Side-chain changes in a nanobody designed against a cupin domain

The target was a cupin type-2 domain-containing protein.

Target sequence: MPLSSTEDRLGRPSRSRVEKKQRRKSANFNFSLVNFYAGAKNKFHSHTSDQILFVTKGEGIVASEAEEVGISTGDTAFIPAGEKHWHGAADGQDFTHISLTGADSETTQYDD

Starting nanobody, numbered sequentially along the chain: EVQLVESGGGLVQAGGSLRLSCVASGIDISNNRLAWYRQPPGNERDWVATIVLGTTTYADSVKGRFTVSRDNAKNTLYLQMNSLEPEDTATYYCWDNNVYIWGQGTLVTVSS

Predicted structure:
């Protein structure tokens, strides 16, 4: 069993085992992990920065006004600044993704 | 569908207190950046308070009177409002900044 904390996060020495969910604010990026359950989806919105989604678990959909595209674990979706889109879990599925946007990004939500 | 549902609004006399709730479904809010906003009649939506992880921040106009918190087991965001003033009259909305969803709002009316 490996004991090196720098090579295997499961093998970290006890003193270096800090919060697994520690977050440091980036000056340039907003980075987060987002969980959708049971086919839940958000609504059309846009960001003033580009957005990258990286799927870490499950099955999702990313949609523009023109098309809907299924995405699954390991896929990356690139959403340009200003593009109106929504995303969420595929019907009956759970969906977890990383979201990366610019630190100064502002979001417009449409509908309701 | 992701939903945020606010409740707890109503009519209260100046100096009084109210506790607002925002129940989330379709997502796990535990690690999300959550906020309260308010929209006074005939005005734009103003930021009130934000919670992310254990960190809270407040607009100057409510600091010391309002407290934002959450209960992860109930997937619920709260706003405790004390020492209410007529200027606090507004529709209060919760916002999830990770999935970009507003609630439908709950009306708070503070009479003098």
């Amino acid at each position: 069993m490996p004991l090196s904390s720098t090579e295997d996060r499961l093998g970290r020495p006890s003193r270096s085992r800090v919060e697994k969910k520690q977050r440091r604010k980036s000056a340039n990026f907003n980075f987060s992990l987002v969980n959708f359950y049971a086919g839940a989806k958000n609504k059309f919105h846009s960001h003033t920065s580009d957005q990258i989604l990286f799927v870490t678990k499950g099955e999702g959909i990313v949609a523009s006004e023109a098309e809907e595209v299924g995405i699954s674990t390991g896929d990356t979706a690139f959403i340009p600044a200003g593009e109106k889109h929504w995303h969420g879990a595929a019907d009956g599925q759970d969906f977890t993704h990383i979201s990366l946007t610019g630190a100064d990004s502002e979001t417009t939500q449409y509908d309701d | 569908e992701v939903q945020l549902v606010e409740s707890g609004g109503g009519l209260v006399q100046a100096g009084g207190s109210l506790r607002l709730s925002c129940v989330a479904s379709g997502i796990d809010i535990s690690n999300n950046r959550l906020a309260w906003y308010r929209q006074p009649p005939g005005n734009e939506r103003d930021w009130v308070a934000t919670i992310v992880l254990g960190t809270t921040t407040y607009a100057d106009s409510v600091k010391g009177r309002f407290t934002v918190s959450r209960d992860n087991a109930k997937n619920t965001l709260y706003l405790q409002m004390n020492s209410l003033e007529p200027e606090d009259t507004a529709t209060y909305y919760c916002w999830d900044n990770n999935v970009y969803i507003w609630g439908q709002g709950t009306l708070v009316t503070v009479s003098s």

All structures and effects described here were computed rather than measured, with each outcome resting on a score for the predicted interface.

1. The mutant G26S, D28F, with both changes in CDR1, was far inferior by the score to the starting design, which remained the running best. G26 had formed a backbone-to-backbone hydrogen bond with target Y37, and D28 had rested against the same residue. The mutant could not be placed reliably on the target. Glycine permits backbone angles that other residues resist, so serine may have strained the loop, although the bulky phenylalanine could also have been responsible.

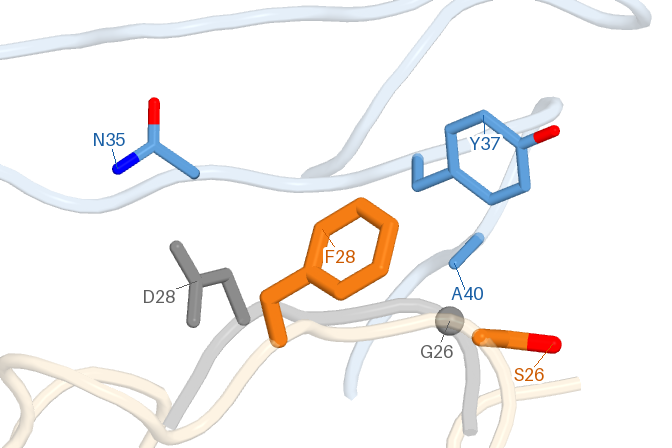
G26S and D28F near target N35, Y37 and A40, with old side chains in gray, new ones in orange and target residues in blue. In every panel, a dashed line is a polar contact in that particular model; the text counts only contacts that most of the models share.

2. Combining I27E and D28Y in CDR1 with N98S in CDR3 was predicted to impair binding severely. I27 had lain against target F36, D28 had met target Y37, and N98 had hydrogen-bonded to target S32. No dependable binding mode emerged. A carboxylate is a poor partner for a phenyl ring, which made E27 a plausible liability, but the three changes could not be separated.

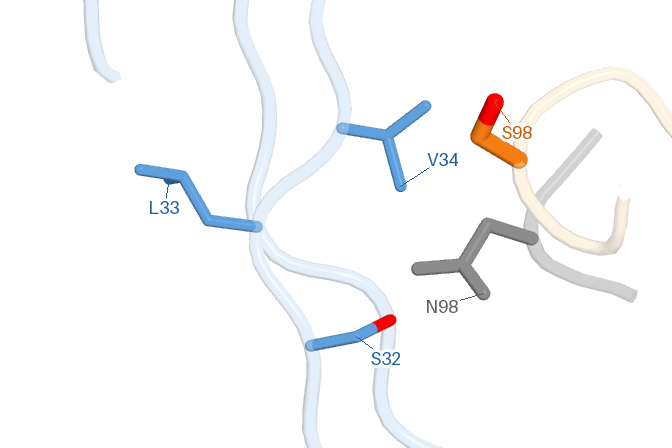
N98S beside target S32, L33 and V34, with the mutant laid onto the earlier design's pose.

3. The calculation strongly disfavored G26V, N31I, I101V. Besides the backbone bond from G26 to target Y37, these changes involved the contact of CDR3 residue I101 with target N42 and K43; N31, in CDR1, had no consistent partner. The mutant's orientation was uncertain. Branched valine may have restricted the backbone at 26 while offering less packing surface at 101.

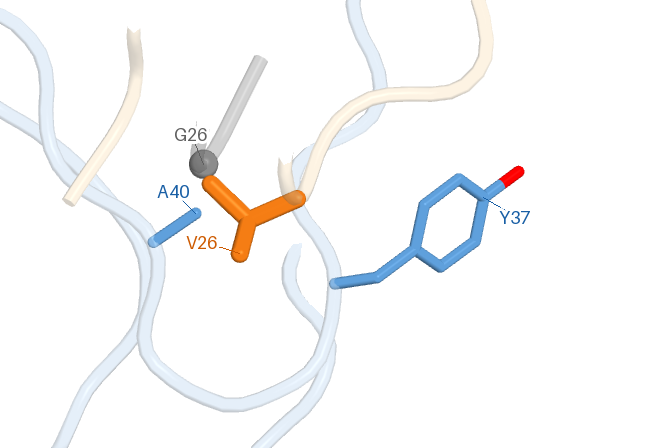
G26V near target Y37 and A40.

4. With Y100H and I101D, CDR3 carried two adjacent changes, and the nanobody was predicted to bind much more weakly. Y100 had nestled against target H45, H47 and T107, next to the contact of I101 with target N42 and K43. A smaller ring and a short acid probably covered this surface less well. Aspartate might in principle pair with target K43, but no trustworthy complex was obtained to support that idea.

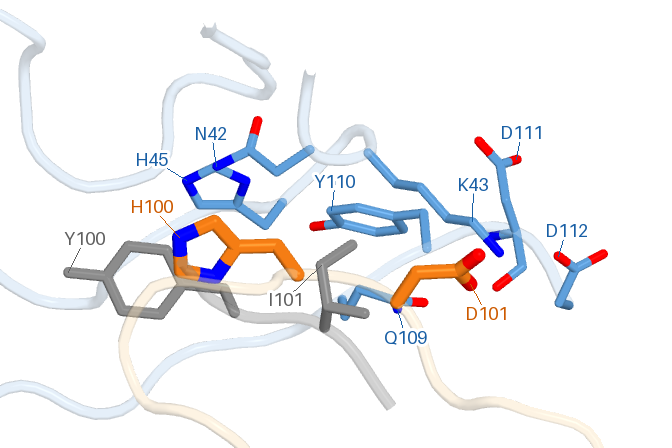
Y100H and I101D laid onto the earlier design's pose, with target N42, K43, H45, Q109 and Y110 to D112.

5. The mutant N32S, V99L scored as greatly inferior. N32, in CDR1, had only grazed target L33, whereas V99, in CDR3, had pressed against target F36 and hydrogen-bonded through its backbone to target N42. The prediction did not settle on a clear arrangement. Leucine is hydrophobic like valine but is longer and branches farther out, so it may have fitted poorly beside the ring.

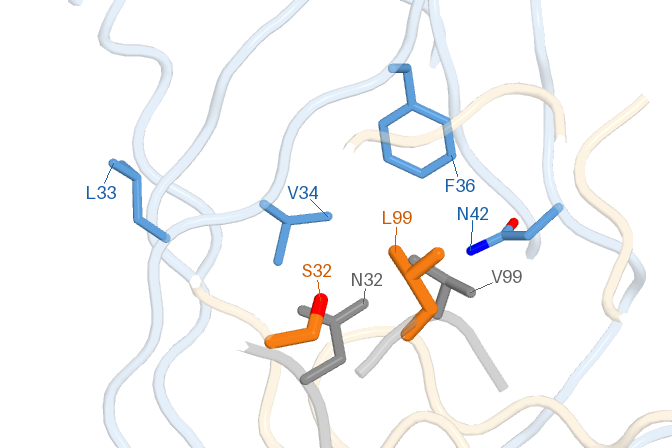
V99L and N32S with target L33, V34, F36 and N42.

6. The CDR1 pair G26A, D28N was heavily disfavored by the calculation. Both original residues had engaged target Y37, and the mutant had no well-defined position on the target. The changes were chemically modest: one added a methyl group, and the other exchanged an acid for an amide. Either the glycine's freedom or the aspartate's charge may therefore have mattered in this loop.

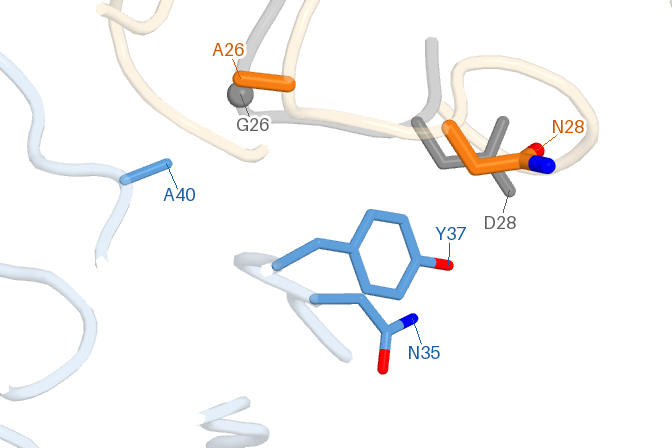
G26A and D28N near target N35, Y37 and A40.

7. A large loss of binding was predicted for N31S, W95L. N31 had made no lasting contact, while W95, in CDR3, had leaned on target Q109. No convincing complex was found. Replacing the broad indole with leucine could have weakened that contact or the support of CDR3 itself, though an effect of S31 was not excluded.

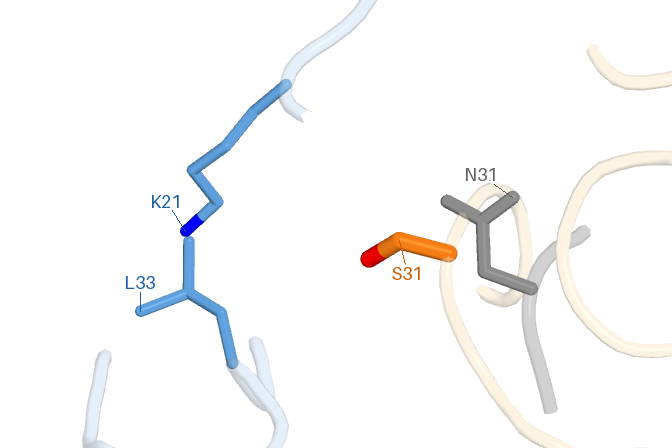
N31S with target K21 and L33.

8. Pairing N31T with V99L gave a mutant far inferior by the score, and the starting design was still the running best. The fit of V99 against target F36 and its backbone bond to target N42 again gave way to an unresolved pose. Leucine at 99 had now accompanied two different changes at the margin of the interface with the same result, suggesting, without proving, that the site suited compact valine.

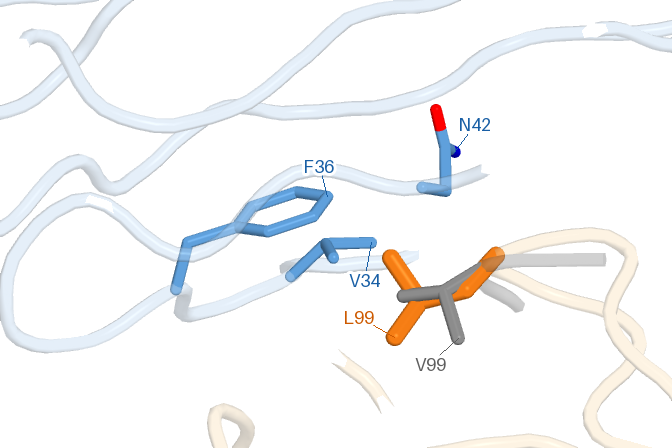
V99L beside target V34, F36 and N42.

9. The mutant G26L, I101L was predicted to bind far more weakly. It put a large side chain where glycine had bonded to the backbone of target Y37, and it moved the branch of the side chain that had met target N42 and K43. Its placement was unreliable. Leucine and isoleucine are equal in size, so any penalty at 101 would presumably have come from shape, but the loss of glycine alone might have sufficed.

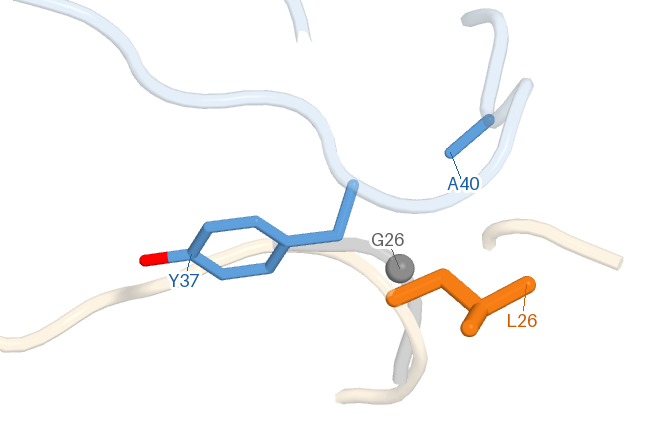
G26L near target Y37 and A40.

10. The changes I27V and Y100W were predicted to impair binding greatly. Valine shortened the side chain that had touched target F36, and tryptophan enlarged the one lying against target H45, H47 and T107. No firm pose resulted. Since mutants with a smaller and a larger ring at 100 had both fared badly, aromatic character alone appeared insufficient, although each carried a second change.

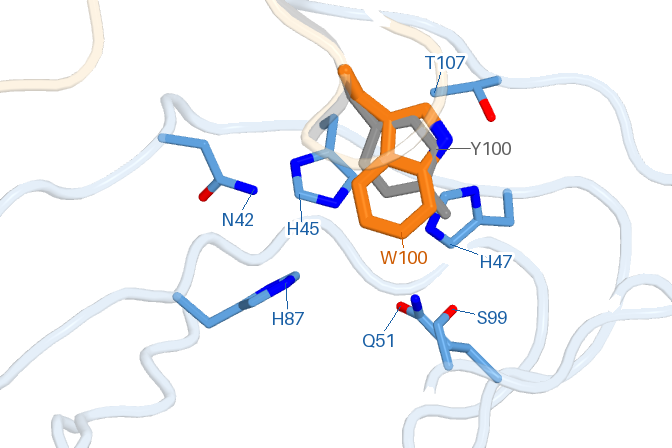
Y100W laid onto the earlier design's pose, among target N42, H45, H47, Q51, H87, S99 and T107.

11. The triple mutant G26P, L53M, I101N was sharply disfavored. L53, in CDR2, had merely brushed target K21, so the stronger suspects were the other two positions. Proline lacks a backbone NH and restricts the chain, which could have disrupted the bond to target Y37. Asparagine offered less nonpolar surface to target N42 and K43. The computed complex was too uncertain to distinguish these explanations.

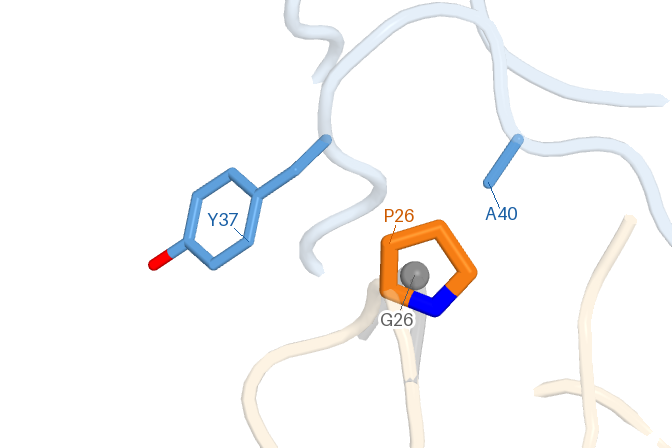
G26P near target Y37 and A40.

12. By the score, N31T, L53F, N98G was much inferior to the starting design. Here the nanobody adopted a shifted pose. T31 gained a hydrogen bond to the backbone of target L33, and Y100 gained one to target S99. However, G98 lost the bond to target S32 and only skimmed target V34, F53 found no regular partner, and W95 left target Q109. The new hydrogen bonds apparently did not compensate for the losses or for a more flexible CDR3.

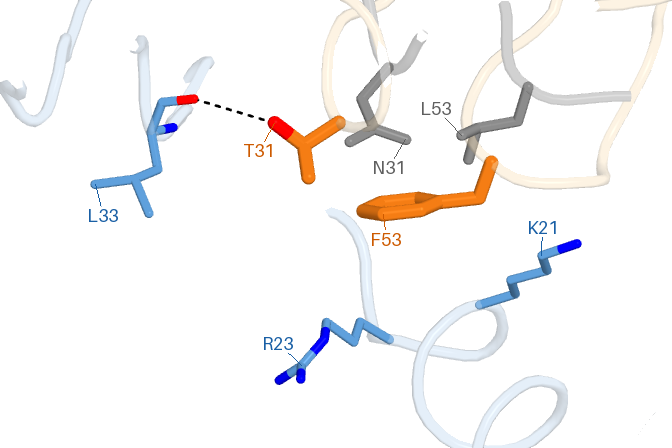
N31T and L53F with target K21, R23 and L33.

13. The mutant D28W, N98S was predicted to bind more tightly and became the running best. Where D28 had touched only target Y37, W28 lay against both N35 and Y37 of the target and formed a backbone-to-backbone bond with N35. As the pose shifted, G26 added a bond to target Y37 and I27 reached target N35. S98 gave up the bond to target S32, retaining light contact with it and target V34, while W95 and W102 lost target Q109. The broader CDR1 contact probably outweighed these losses. Phenylalanine and tyrosine at 28 had appeared in much poorer mutants, so either the indole or the retention of G26 and I27 may have made the difference.

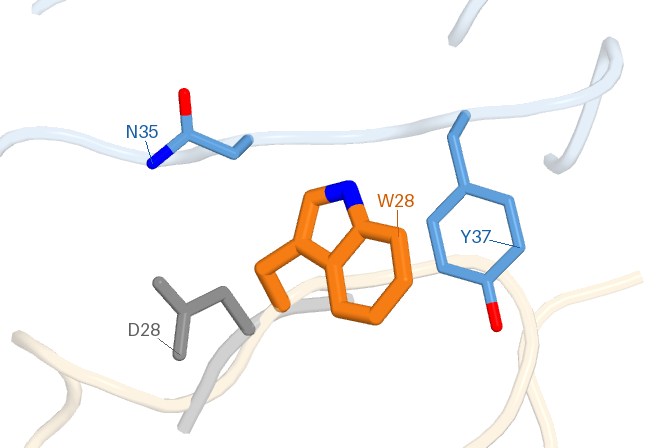
D28W beside target N35 and Y37.

14. Introducing S98I and Y100I into the new running best was predicted to weaken binding drastically. S98 had sat lightly against target S32 and V34. Y100 had contacted target H45, H47 and T107, with a backbone bond to target Q109. The mutant could not be positioned with confidence. Isoleucine may have been too bulky at 98, and at 100 it lacked the flat ring suited to histidine neighbors.

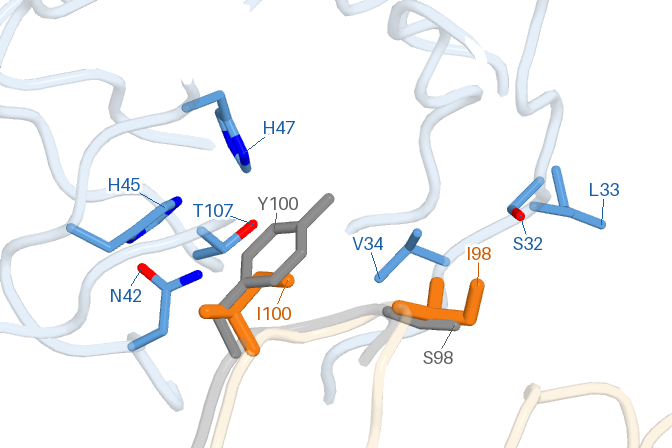
Y100I and S98I with target S32, L33, V34, N42, H45, H47 and T107.

15. The calculation favored V52T, L53D over the running best, and both changes were carried forward. Neither CDR2 position touched the target consistently, before or after. Two hydrophobic side chains became polar, which generally suits an exposed loop, but the contacts did not explain the gain.

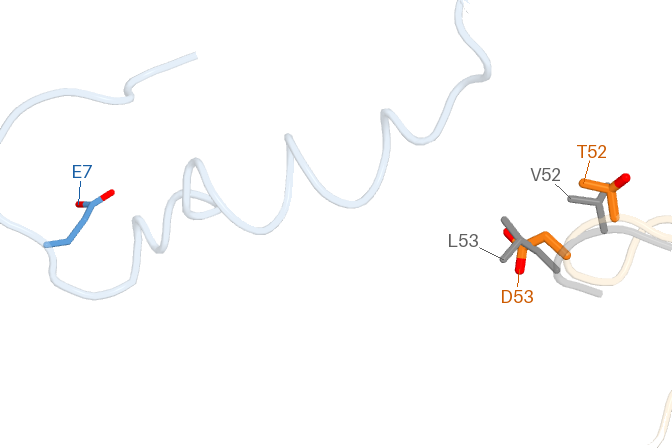
V52T and L53D with target E7.

16. The mutant I27T, R33K, S98N was predicted to improve binding and replaced the running best. T27 traded the contact with target F36 for hydrogen bonds to the backbone and side chain of target N35. Threonine keeps the branching of isoleucine but adds a hydroxyl, which valine and glutamate lack. In the shifted pose, W28 still bonded to target N35, though no longer backbone to backbone. The restored N98 bonded to the backbone of target L33 and rested on target V34, while CDR1 position 33 stayed out of regular contact. The new polar contacts probably helped, but no single change could be credited.

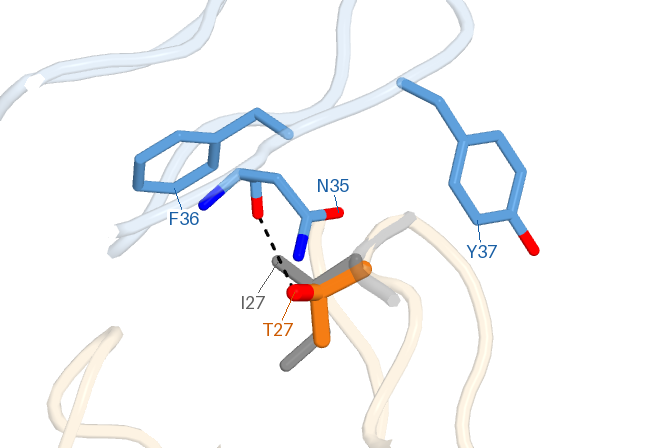
I27T beside target N35, F36 and Y37.

17. The mutant N98R, Y100S was far inferior by the score and was not retained. It removed the amide that had bonded to the backbone of target L33 and the ring that had covered target H45, H47 and T107. No credible pose remained. Arginine may have been too long for its site, and serine too small to replace tyrosine.

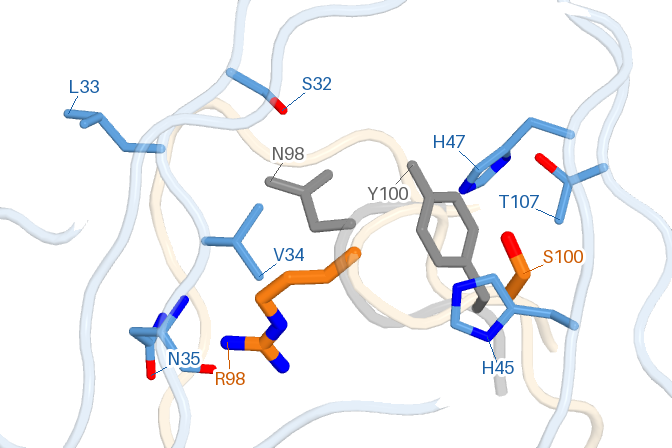
Y100S and N98R laid onto the earlier design's pose, with target S32 to N35, H45, H47 and T107.

The best design overall was mutant 16, which carried I27T, D28W, R33K, V52T and L53D, with asparagine back at 98. It had a confidently modelled interface and was predicted to bind far more tightly than the starting design.

Final sequence: EVQLVESGGGLVQAGGSLRLSCVASGTWISNNKLAWYRQPPGNERDWVATITDGTTTYADSVKGRFTVSRDNAKNTLYLQMNSLEPEDTATYYCWDNNVYIWGQGTLVTVSS

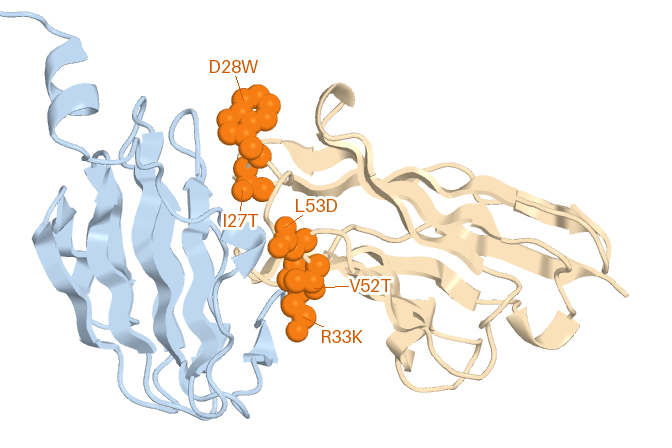
The final complex, with the target in pale blue, the nanobody in pale orange and side chains that differ from the start as orange spheres.

The predictions favored a binder that met target L33 to Y37 with both hydrogen bonds and close packing. In CDR1, that meant glycine at 26 for backbone bonding to target Y37, a small hydroxyl-bearing residue at 27 for target N35, and tryptophan at 28 across both. In CDR3, it meant an amide at 98 for the backbone of target L33, compact valine at 99 against target F36, tyrosine at 100 against target H45, H47 and T107, and isoleucine at 101 against target N42 and K43. The framework completed the interface: V2 touched target F36 and A40 and bonded to the backbone of target K41, and W102 rested on target Q109. Polar residues at 52 and 53 were favored without direct contact.

The changes to avoid, on these predictions, were any of the tested side chains at 26, leucine at 99, and replacements of Y100 or I101, even conservative ones. Every mutant containing one of these was strongly disfavored, although each also carried other changes, so the individual preferences remained inferences.